Biochemist: The target is UPF0311 protein NTCA1_06640 from Alphaproteobacteria.

Target sequence: MNTGPAAPAPTLDYAFSARVALLDPIDHGIVEGRRRRFVPISGGVVGGPRLEGVVLPGGGDWQAIGSDGSTLVDAHYALQARDGTVIDVRNAGVRMASVEVSDRIARGDPVDPGSYYFRTAPRFEVRDGPHAWLRQTMFIARGVRYPDEVVIDFYQVG

Starting minibinder: EKDDEDRWDEFWEFYRKGAHLRLFVRSSKDTMVIEVKGEDGKIYEFEFEREDGRFELVSAEKYEEEED

Backbone model:
Amino acid sequence: MNTGPAAPAPTLDYAFSARVALLDPIDHGIVEGRRRRFVPISGGVVGGPRLEGVVLPGGGDWQAIGSDGSTLVDAHYALQARDGTVIDVRNAGVRMASVEVSDRIARGDPVDPGSYYFRTAPRFEVRDGPHAWLRQTMFIARGVRYPDEVVIDFYQVG
Amino acid sequence: EKDDEDRWDEFWEFYRKGAHLRLFVRSSKDTMVIEVKGEDGKIYEFEFEREDGRFELVSAEKYEEEED
Repeated sequence: MNTGPAAPAPTLDYAFSARVALLDPIDHGIVEGRRRRFVPISGGVVGGPRLEGVVLPGGGDWQAIGSDGSTLVDAHYALQARDGTVIDVRNAGVRMASVEVSDRIARGDPVDPGSYYFRTAPRFEVRDGPHAWLRQTMFIARGVRYPDEVVIDFYQVG
Repeated sequence: EKDDEDRWDEFWEFYRKGAHLRLFVRSSKDTMVIEVKGEDGKIYEFEFEREDGRFELVSAEKYEEEED
């Protein structure tokens, strides 16, 4: 009998990237054993084969930083497509690194993206229209954290 | 002369090369200004203003970085 998966593996198809500008974090202190902080978003740029536009100011990322090199991210913000459509984003996921690398990222030091794992599963809300495909499929994203921004590459799960 | 759409396309073509770009954003109640330094030594500047419940692109300029 066949013991493998019932169907072919899902695919990942690149859809667009967001270059998200960040302000200095607001530290909440240690809450239930994790360092909690909020990283505000000041705006940004969205581009790619399936979506182009901007990141709207006013959102941010609620983070929980563990002593084990883990960081749980939970970002909420809005995009505006070139046609004016506003897209609501909730983007939660995990960043894992050695404790030393995690500390450098949290301090805002430059870090080689190959030295950590940063993956998220974003969800979107958007009105009916040309962008409705965003809420009709699942996505996986890869993040790259720089001192003043994060770049998120969004892949549609096929 | 390029329009705003052409400048967005140029930015994302440039960005996909993996070059580190300086992104600077400033915003207020009704404006957002995005500056991106390109690999060609030029600064791409996009200005948006809030009109009728949305941000509209009102200026897109490319100029040379000042030399020091």

All structures here, and all verdicts on whether binding improves, weakens or holds, are computed rather than measured.

The first step is R22M, in the binder's first strand. What happens?

Structural biologist: Predicted affinity is essentially unchanged. Arginine and methionine both only graze the target's Arg19, so the charge seems unimportant here. The starting design remains the running best.

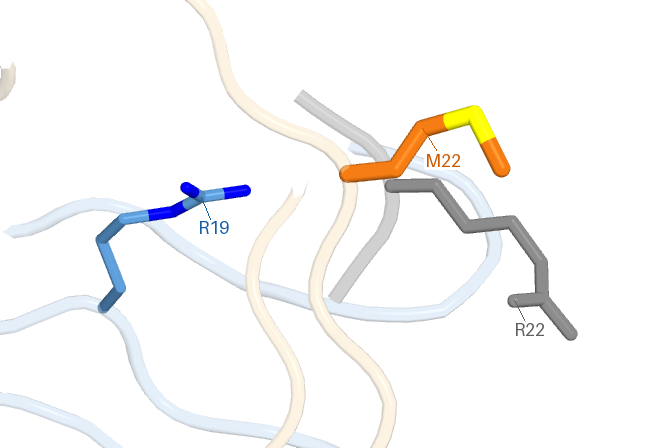
R22M near target Arg19, with the old side chain gray, the new one orange and target residues blue. Throughout, dashed lines are the polar contacts of just the one model drawn; a bond that most other predictions lack is treated as absent in the text.

Biochemist: What about S27R + I34E, in the first and second strands?

Structural biologist: Predicted affinity falls sharply. Originally, Ser27 rests against target Pro57 and Ile34 against target Val45; the variant cannot be placed reliably. Burying a charge against valine is probably costly, but either substitution could be responsible.

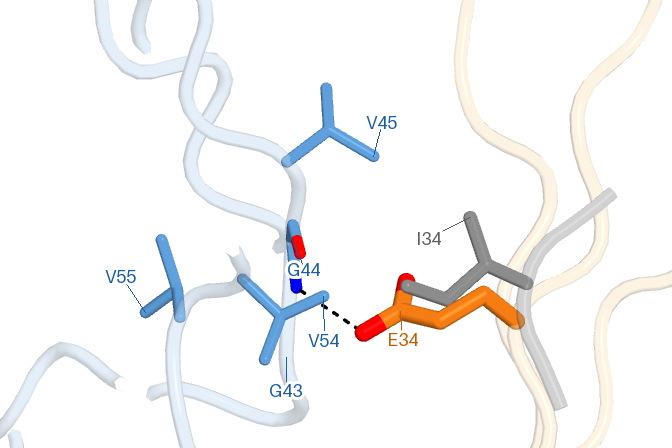
I34E beside target Gly44, Val45 and Val54.

Biochemist: And L21P + I34T?

Structural biologist: That ranks worse. Leu21 only brushes target Arg19, whereas Pro21 makes a backbone hydrogen bond to it, and binder Tyr15 now contacts it too. Thr34 still meets target Val45, but with less nonpolar surface. That loss, or proline distorting the first strand, may outweigh the gains.

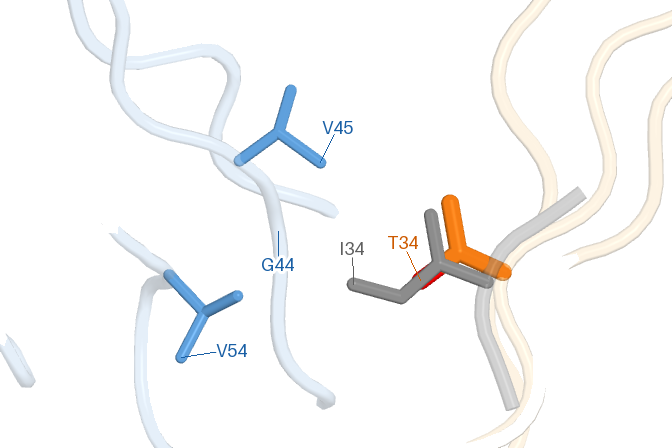
I34T with target Gly44, Val45 and Val54.

Biochemist: How does E5D + I34R fare?

Structural biologist: It is predicted to be strongly deleterious. Glu5, in the binder's helix, forms a salt bridge with target Arg82, which the shorter aspartate might not reach. Arg34 would bring a charge to target Val45. With no dependable model of the complex, both explanations are tentative.

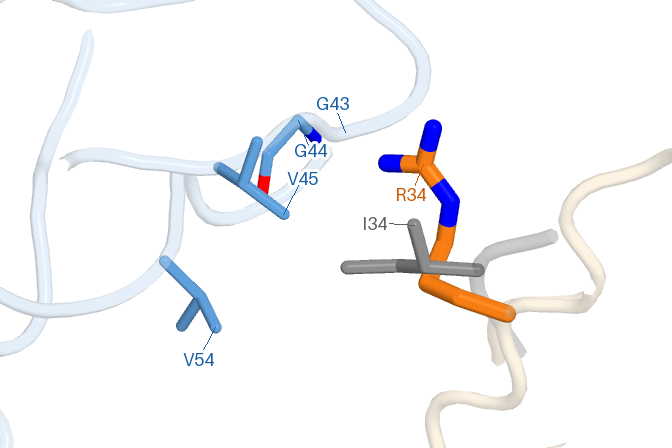
I34R near target Gly43, Val45 and Val54.

Biochemist: What does F55D do, in the fourth strand?

Structural biologist: It ranks far worse. Phe55 lies against target Leu56 and hydrogen-bonds to the backbone of or through its own backbone with target Gln80. The variant's placement is uncertain, but aspartate still has a backbone to offer, so I suspect the damage comes from trading a nonpolar ring for a charge.

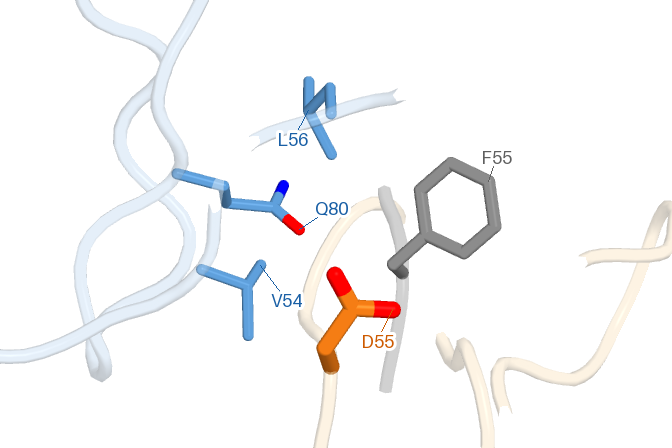
F55D with target Val54, Leu56 and Gln80.

Biochemist: And W8D + W12V, both in the helix?

Structural biologist: Predicted affinity falls. Trp8 leans on target Arg82, while Trp12 covers target Val45, Val46 and Gly47. Shrinking both probably removes too much contact surface, though no trustworthy binding geometry emerges to confirm it.

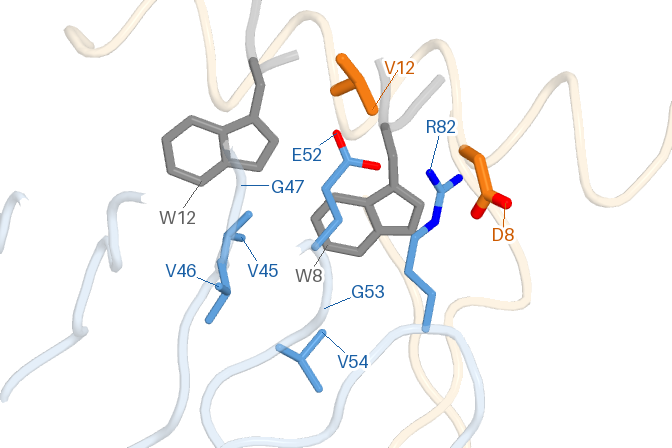
W8D + W12V laid onto the earlier design's pose, near target Val45, Val46, Gly47 and Arg82.

Biochemist: What about I34Y?

Structural biologist: This ranks worse, and its position on the target is unresolved. Ile34 alone changes, so its fit against target Val45 appears to matter. A bulky ring with a hydroxyl seems a poor substitute for a compact aliphatic group.

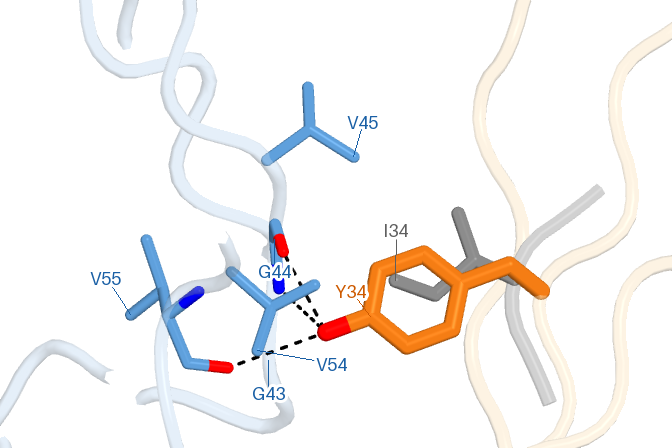
I34Y beside target Gly44, Val45 and Val54.

Biochemist: How about D4Y, near the binder's N-terminus?

Structural biologist: It is predicted to be neutral. Neither residue touches the target consistently, which probably explains why such different chemistry is tolerated.

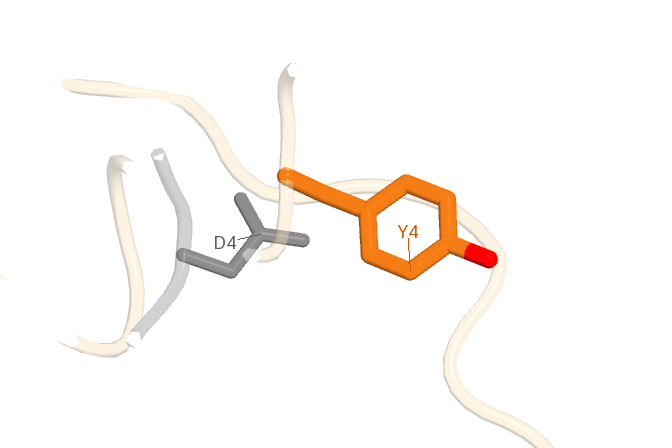
D4Y, with no target residue close enough to draw.

Biochemist: And D6E, in the helix?

Structural biologist: The ranking hardly moves. Neither acid has a lasting partner on the target. Elsewhere, binder Arg54 gains a hydrogen bond to the backbone of target Gly84, while Leu23 loses target Ala21 and Glu149, and Val25 loses target Ser42. The starting design is still the running best.

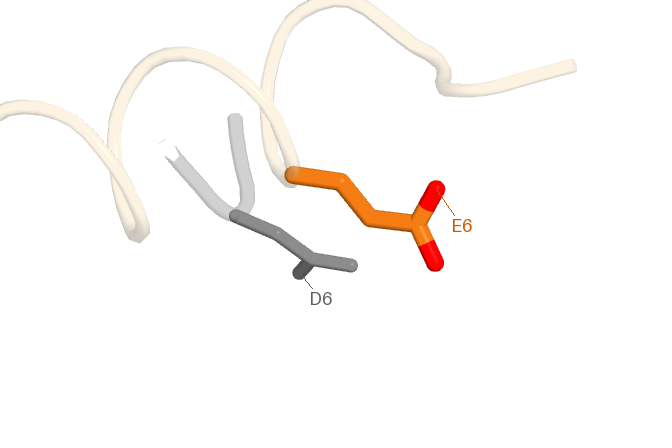
D6E, with the old binder laid onto the new pose and no target residue close enough to draw.

Biochemist: What comes of D6Y + V25M?

Structural biologist: The pair is predicted to be deleterious, and its docking is uncertain. Val25, in the first strand, nestles against target Ala21, Ser42 and Gly43, where methionine may be too long. Asp6 is off the interface, making position 25 the likelier cause, though this step cannot separate them.

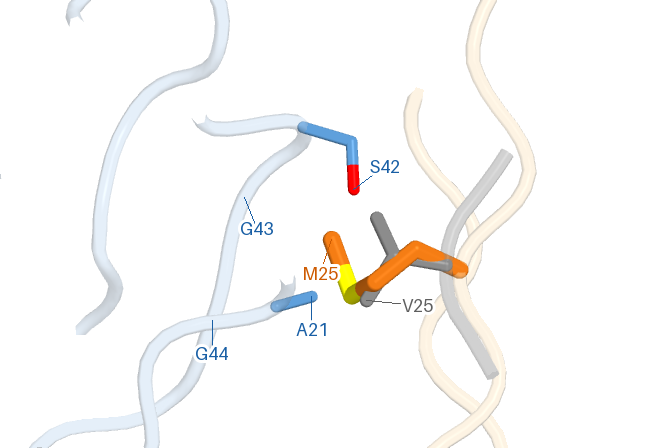
V25M against target Ala21, Ser42 and Gly43.

Biochemist: And V36E + F55T?

Structural biologist: Predicted affinity drops, with no reliable arrangement of the complex. Val36, in the second strand, only skims target Arg19, and glutamate could disturb the binder's own packing. Threonine removes the ring that meets target Leu56, plausibly the same problem as with aspartate.

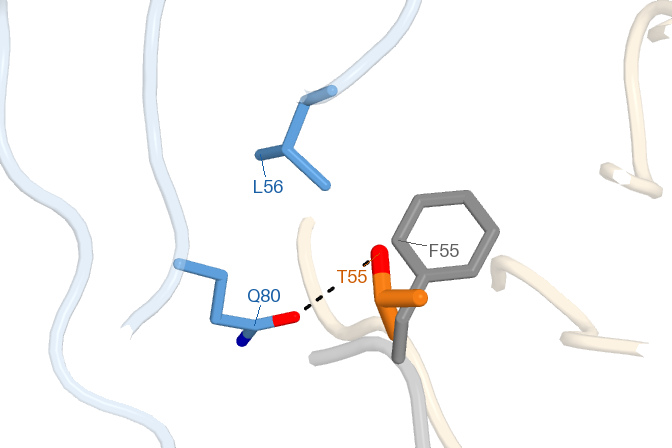
F55T near target Leu56 and Gln80.

Biochemist: What happens with W12F + H20I?

Structural biologist: Predicted affinity rises, and this becomes the running best. Phe12 keeps tryptophan's contacts with target Val45, Val46 and Gly47 and adds target Glu52 and Arg82. In the loop after the helix, His20 has no persistent contact, but Ile20 lies along target Arg19 and makes a backbone hydrogen bond to it. Binder Ile34 also gains target Val54, while Leu23 loses target Glu149. A better-seated ring, a better-anchored loop or both could explain the gain.

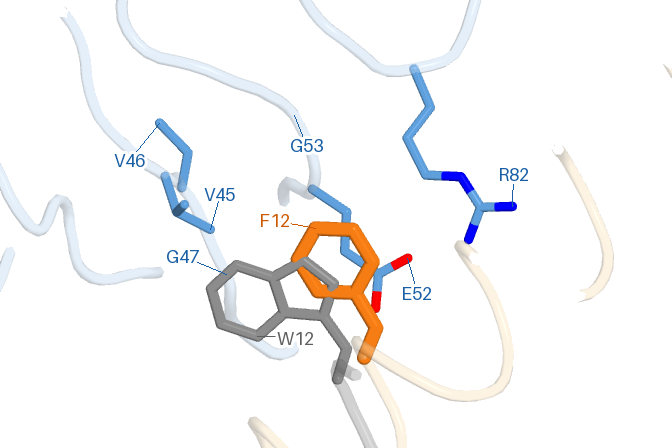
W12F near target Val45, Gly47, Glu52 and Arg82, with the old binder laid onto the new pose.

Biochemist: On that background, what does V25R do?

Structural biologist: It ranks worse. Arg25 keeps target Ala21 but gives up Ser42 and Gly43, although binder Trp8 picks up target Gly53. A long, charged side chain apparently cannot sit as closely against these small residues as valine does.

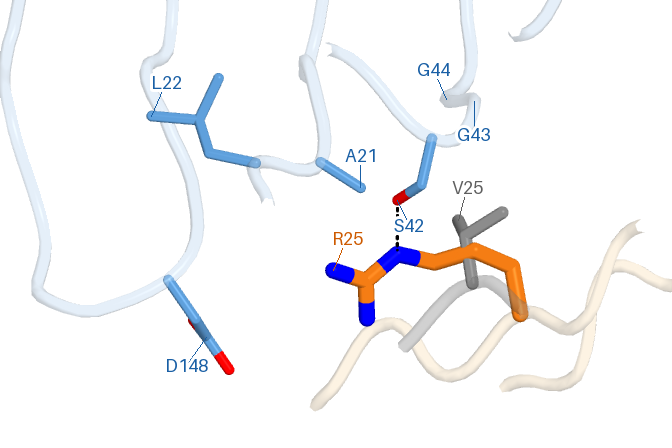
V25R with target Ala21, Ser42 and Gly43.

Biochemist: And W8Q + F12R?

Structural biologist: Predicted affinity falls steeply. In the running best, Trp8 touches target Val54 and Arg82, and Phe12 spans the surface from target Val45 to Arg82. Both nonpolar groups disappear, and Arg12 might repel target Arg82, though the variant's model is too uncertain to tell.

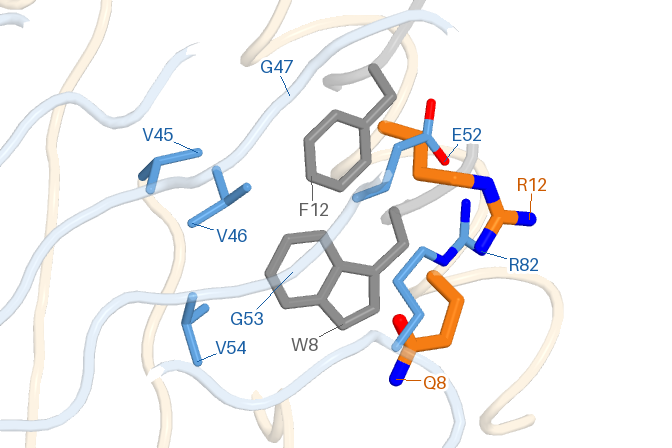
W8Q + F12R laid onto the earlier design's pose, near target Val45, Glu52, Val54 and Arg82.

Biochemist: How does I20V compare?

Structural biologist: It ranks about the same, so Ile20 stays. Valine preserves both the backbone hydrogen bond and the packing with target Arg19, suggesting that isoleucine's extra carbon adds little.

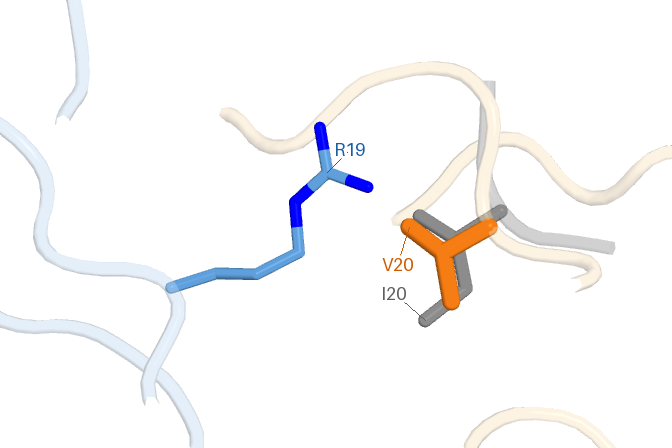
I20V beside target Arg19.

Biochemist: What about F11L + V36I, in the helix and second strand?

Structural biologist: Together they are predicted to be neutral. Phe11 rests on target Val45, which Leu11 scarcely reaches, and Ile36 loses valine's faint touch on it. Binder Phe12 lets go of target Val46 and Gly47, but Trp8 gains target Gly53, and Tyr15 contacts target Ser17 and hydrogen-bonds to its backbone. These shifts may cancel, and neither substitution is kept.

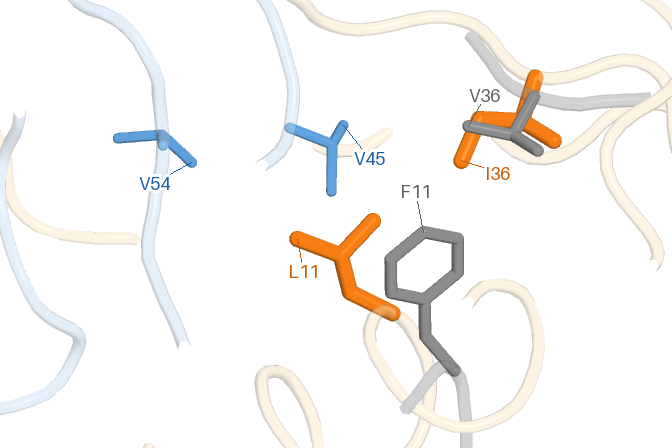
F11L + V36I near target Val45 and Val54.

Biochemist: And V25L?

Structural biologist: It is predicted to be strongly deleterious. Leu25 retains target Ser42 but loses Ala21 and Gly43, and binder Ile34 slips off target Val54. New contacts from Trp8 to target Gly53 and Leu23 to target Gly44 do not compensate. Leucine is nonpolar too, so shape probably matters: valine is shorter, and its branching near the backbone suits a strand.

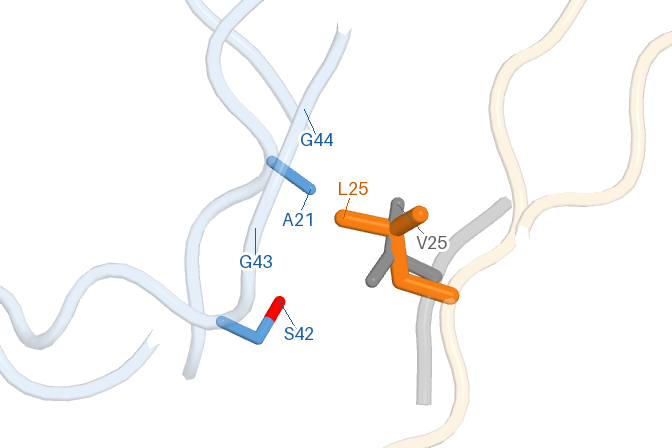
V25L against target Ala21, Ser42 and Gly43.

Biochemist: What does W8M do?

Structural biologist: It ranks far better and becomes the running best. Met8 keeps target Arg82 but not tryptophan's contact with target Val54. Binder Phe11 also loses target Val45, and Phe12 loses target Val45 and Val46, so the contacts do not explain the gain. Perhaps a slimmer, flexible side chain lets the helix settle more comfortably.

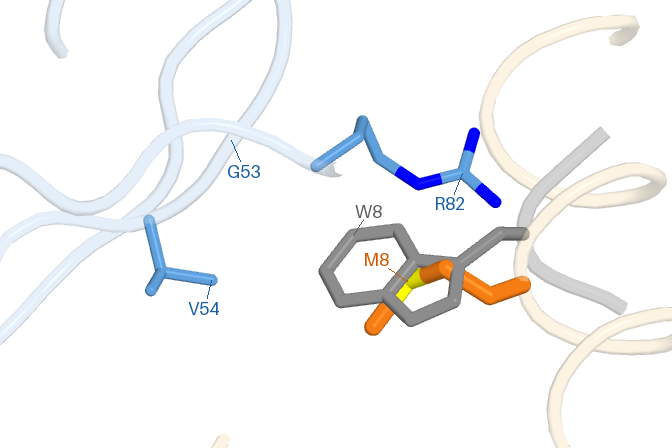
W8M with target Gly53, Val54 and Arg82.

Biochemist: And D9W + R16Q, both in the helix?

Structural biologist: Predicted affinity falls a long way. Asp9's salt bridge with target Arg82 gives way to tryptophan packing, and Arg16's salt bridge with target Glu52 becomes a hydrogen bond. Binder Glu5 and Met8 lose target Arg82 as well, while Phe11 regains target Val45 and Tyr15 meets target Val46. The charge pairs probably matter, though their separate contributions are unknown.

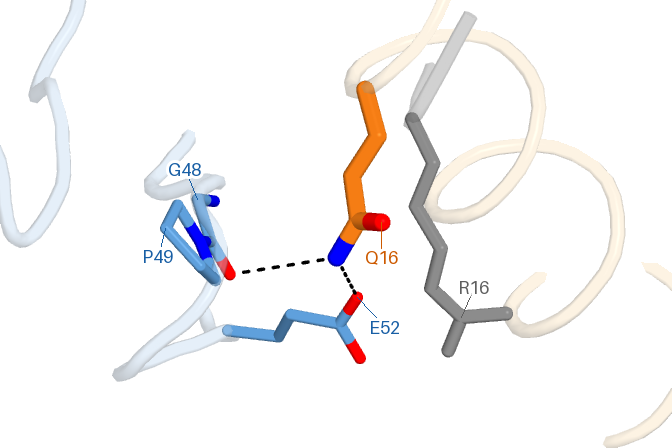
R16Q near target Gly48, Pro49 and Glu52.

Biochemist: Which design is best overall?

Structural biologist: The one carrying W8M + W12F + H20I. It ranks far better than the start, and its interface is predicted with confidence.

Final sequence: EKDDEDRMDEFFEFYRKGAILRLFVRSSKDTMVIEVKGEDGKIYEFEFEREDGRFELVSAEKYEEEED

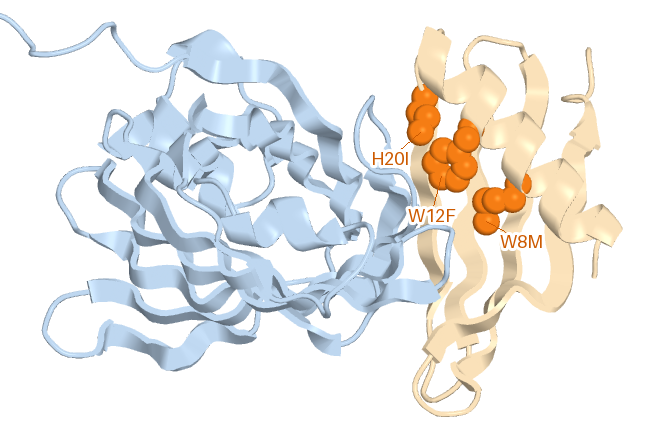
The whole final complex, with the target pale blue, the binder pale orange and side chains that differ from the start as orange spheres.

Biochemist: So what does this target want from a binder?

Structural biologist: The predictions favor a close-fitting nonpolar center flanked by complementary charges. On the binder's sheet, that means compact Val25 against target Ala21, Ser42 and Gly43, aliphatic Ile34 against target Val45 and Val54, and aromatic Phe55 against target Leu56 and Pro57. Leu23, Met32 and Phe48 extend that surface, though no step tests them.

On the helix, they favor flexible Met8 and aromatic Phe12 beside target Arg82, acids at positions 5 and 9 to pair with that arginine, and Arg16 opposite target Glu52. In the loop, isoleucine or valine at position 20 suits target Arg19. The evidence for these charges and for Phe12 comes from paired substitutions, so it is less direct.

Binder positions 4, 6 and 22 tolerate the single substitutions tried. The predictions argue against longer side chains at 25, charged, polar or bulky ones at 34, small polar ones at 55, stripping the nonpolar surface from 8 and 12 together, and giving up the helix's salt bridges.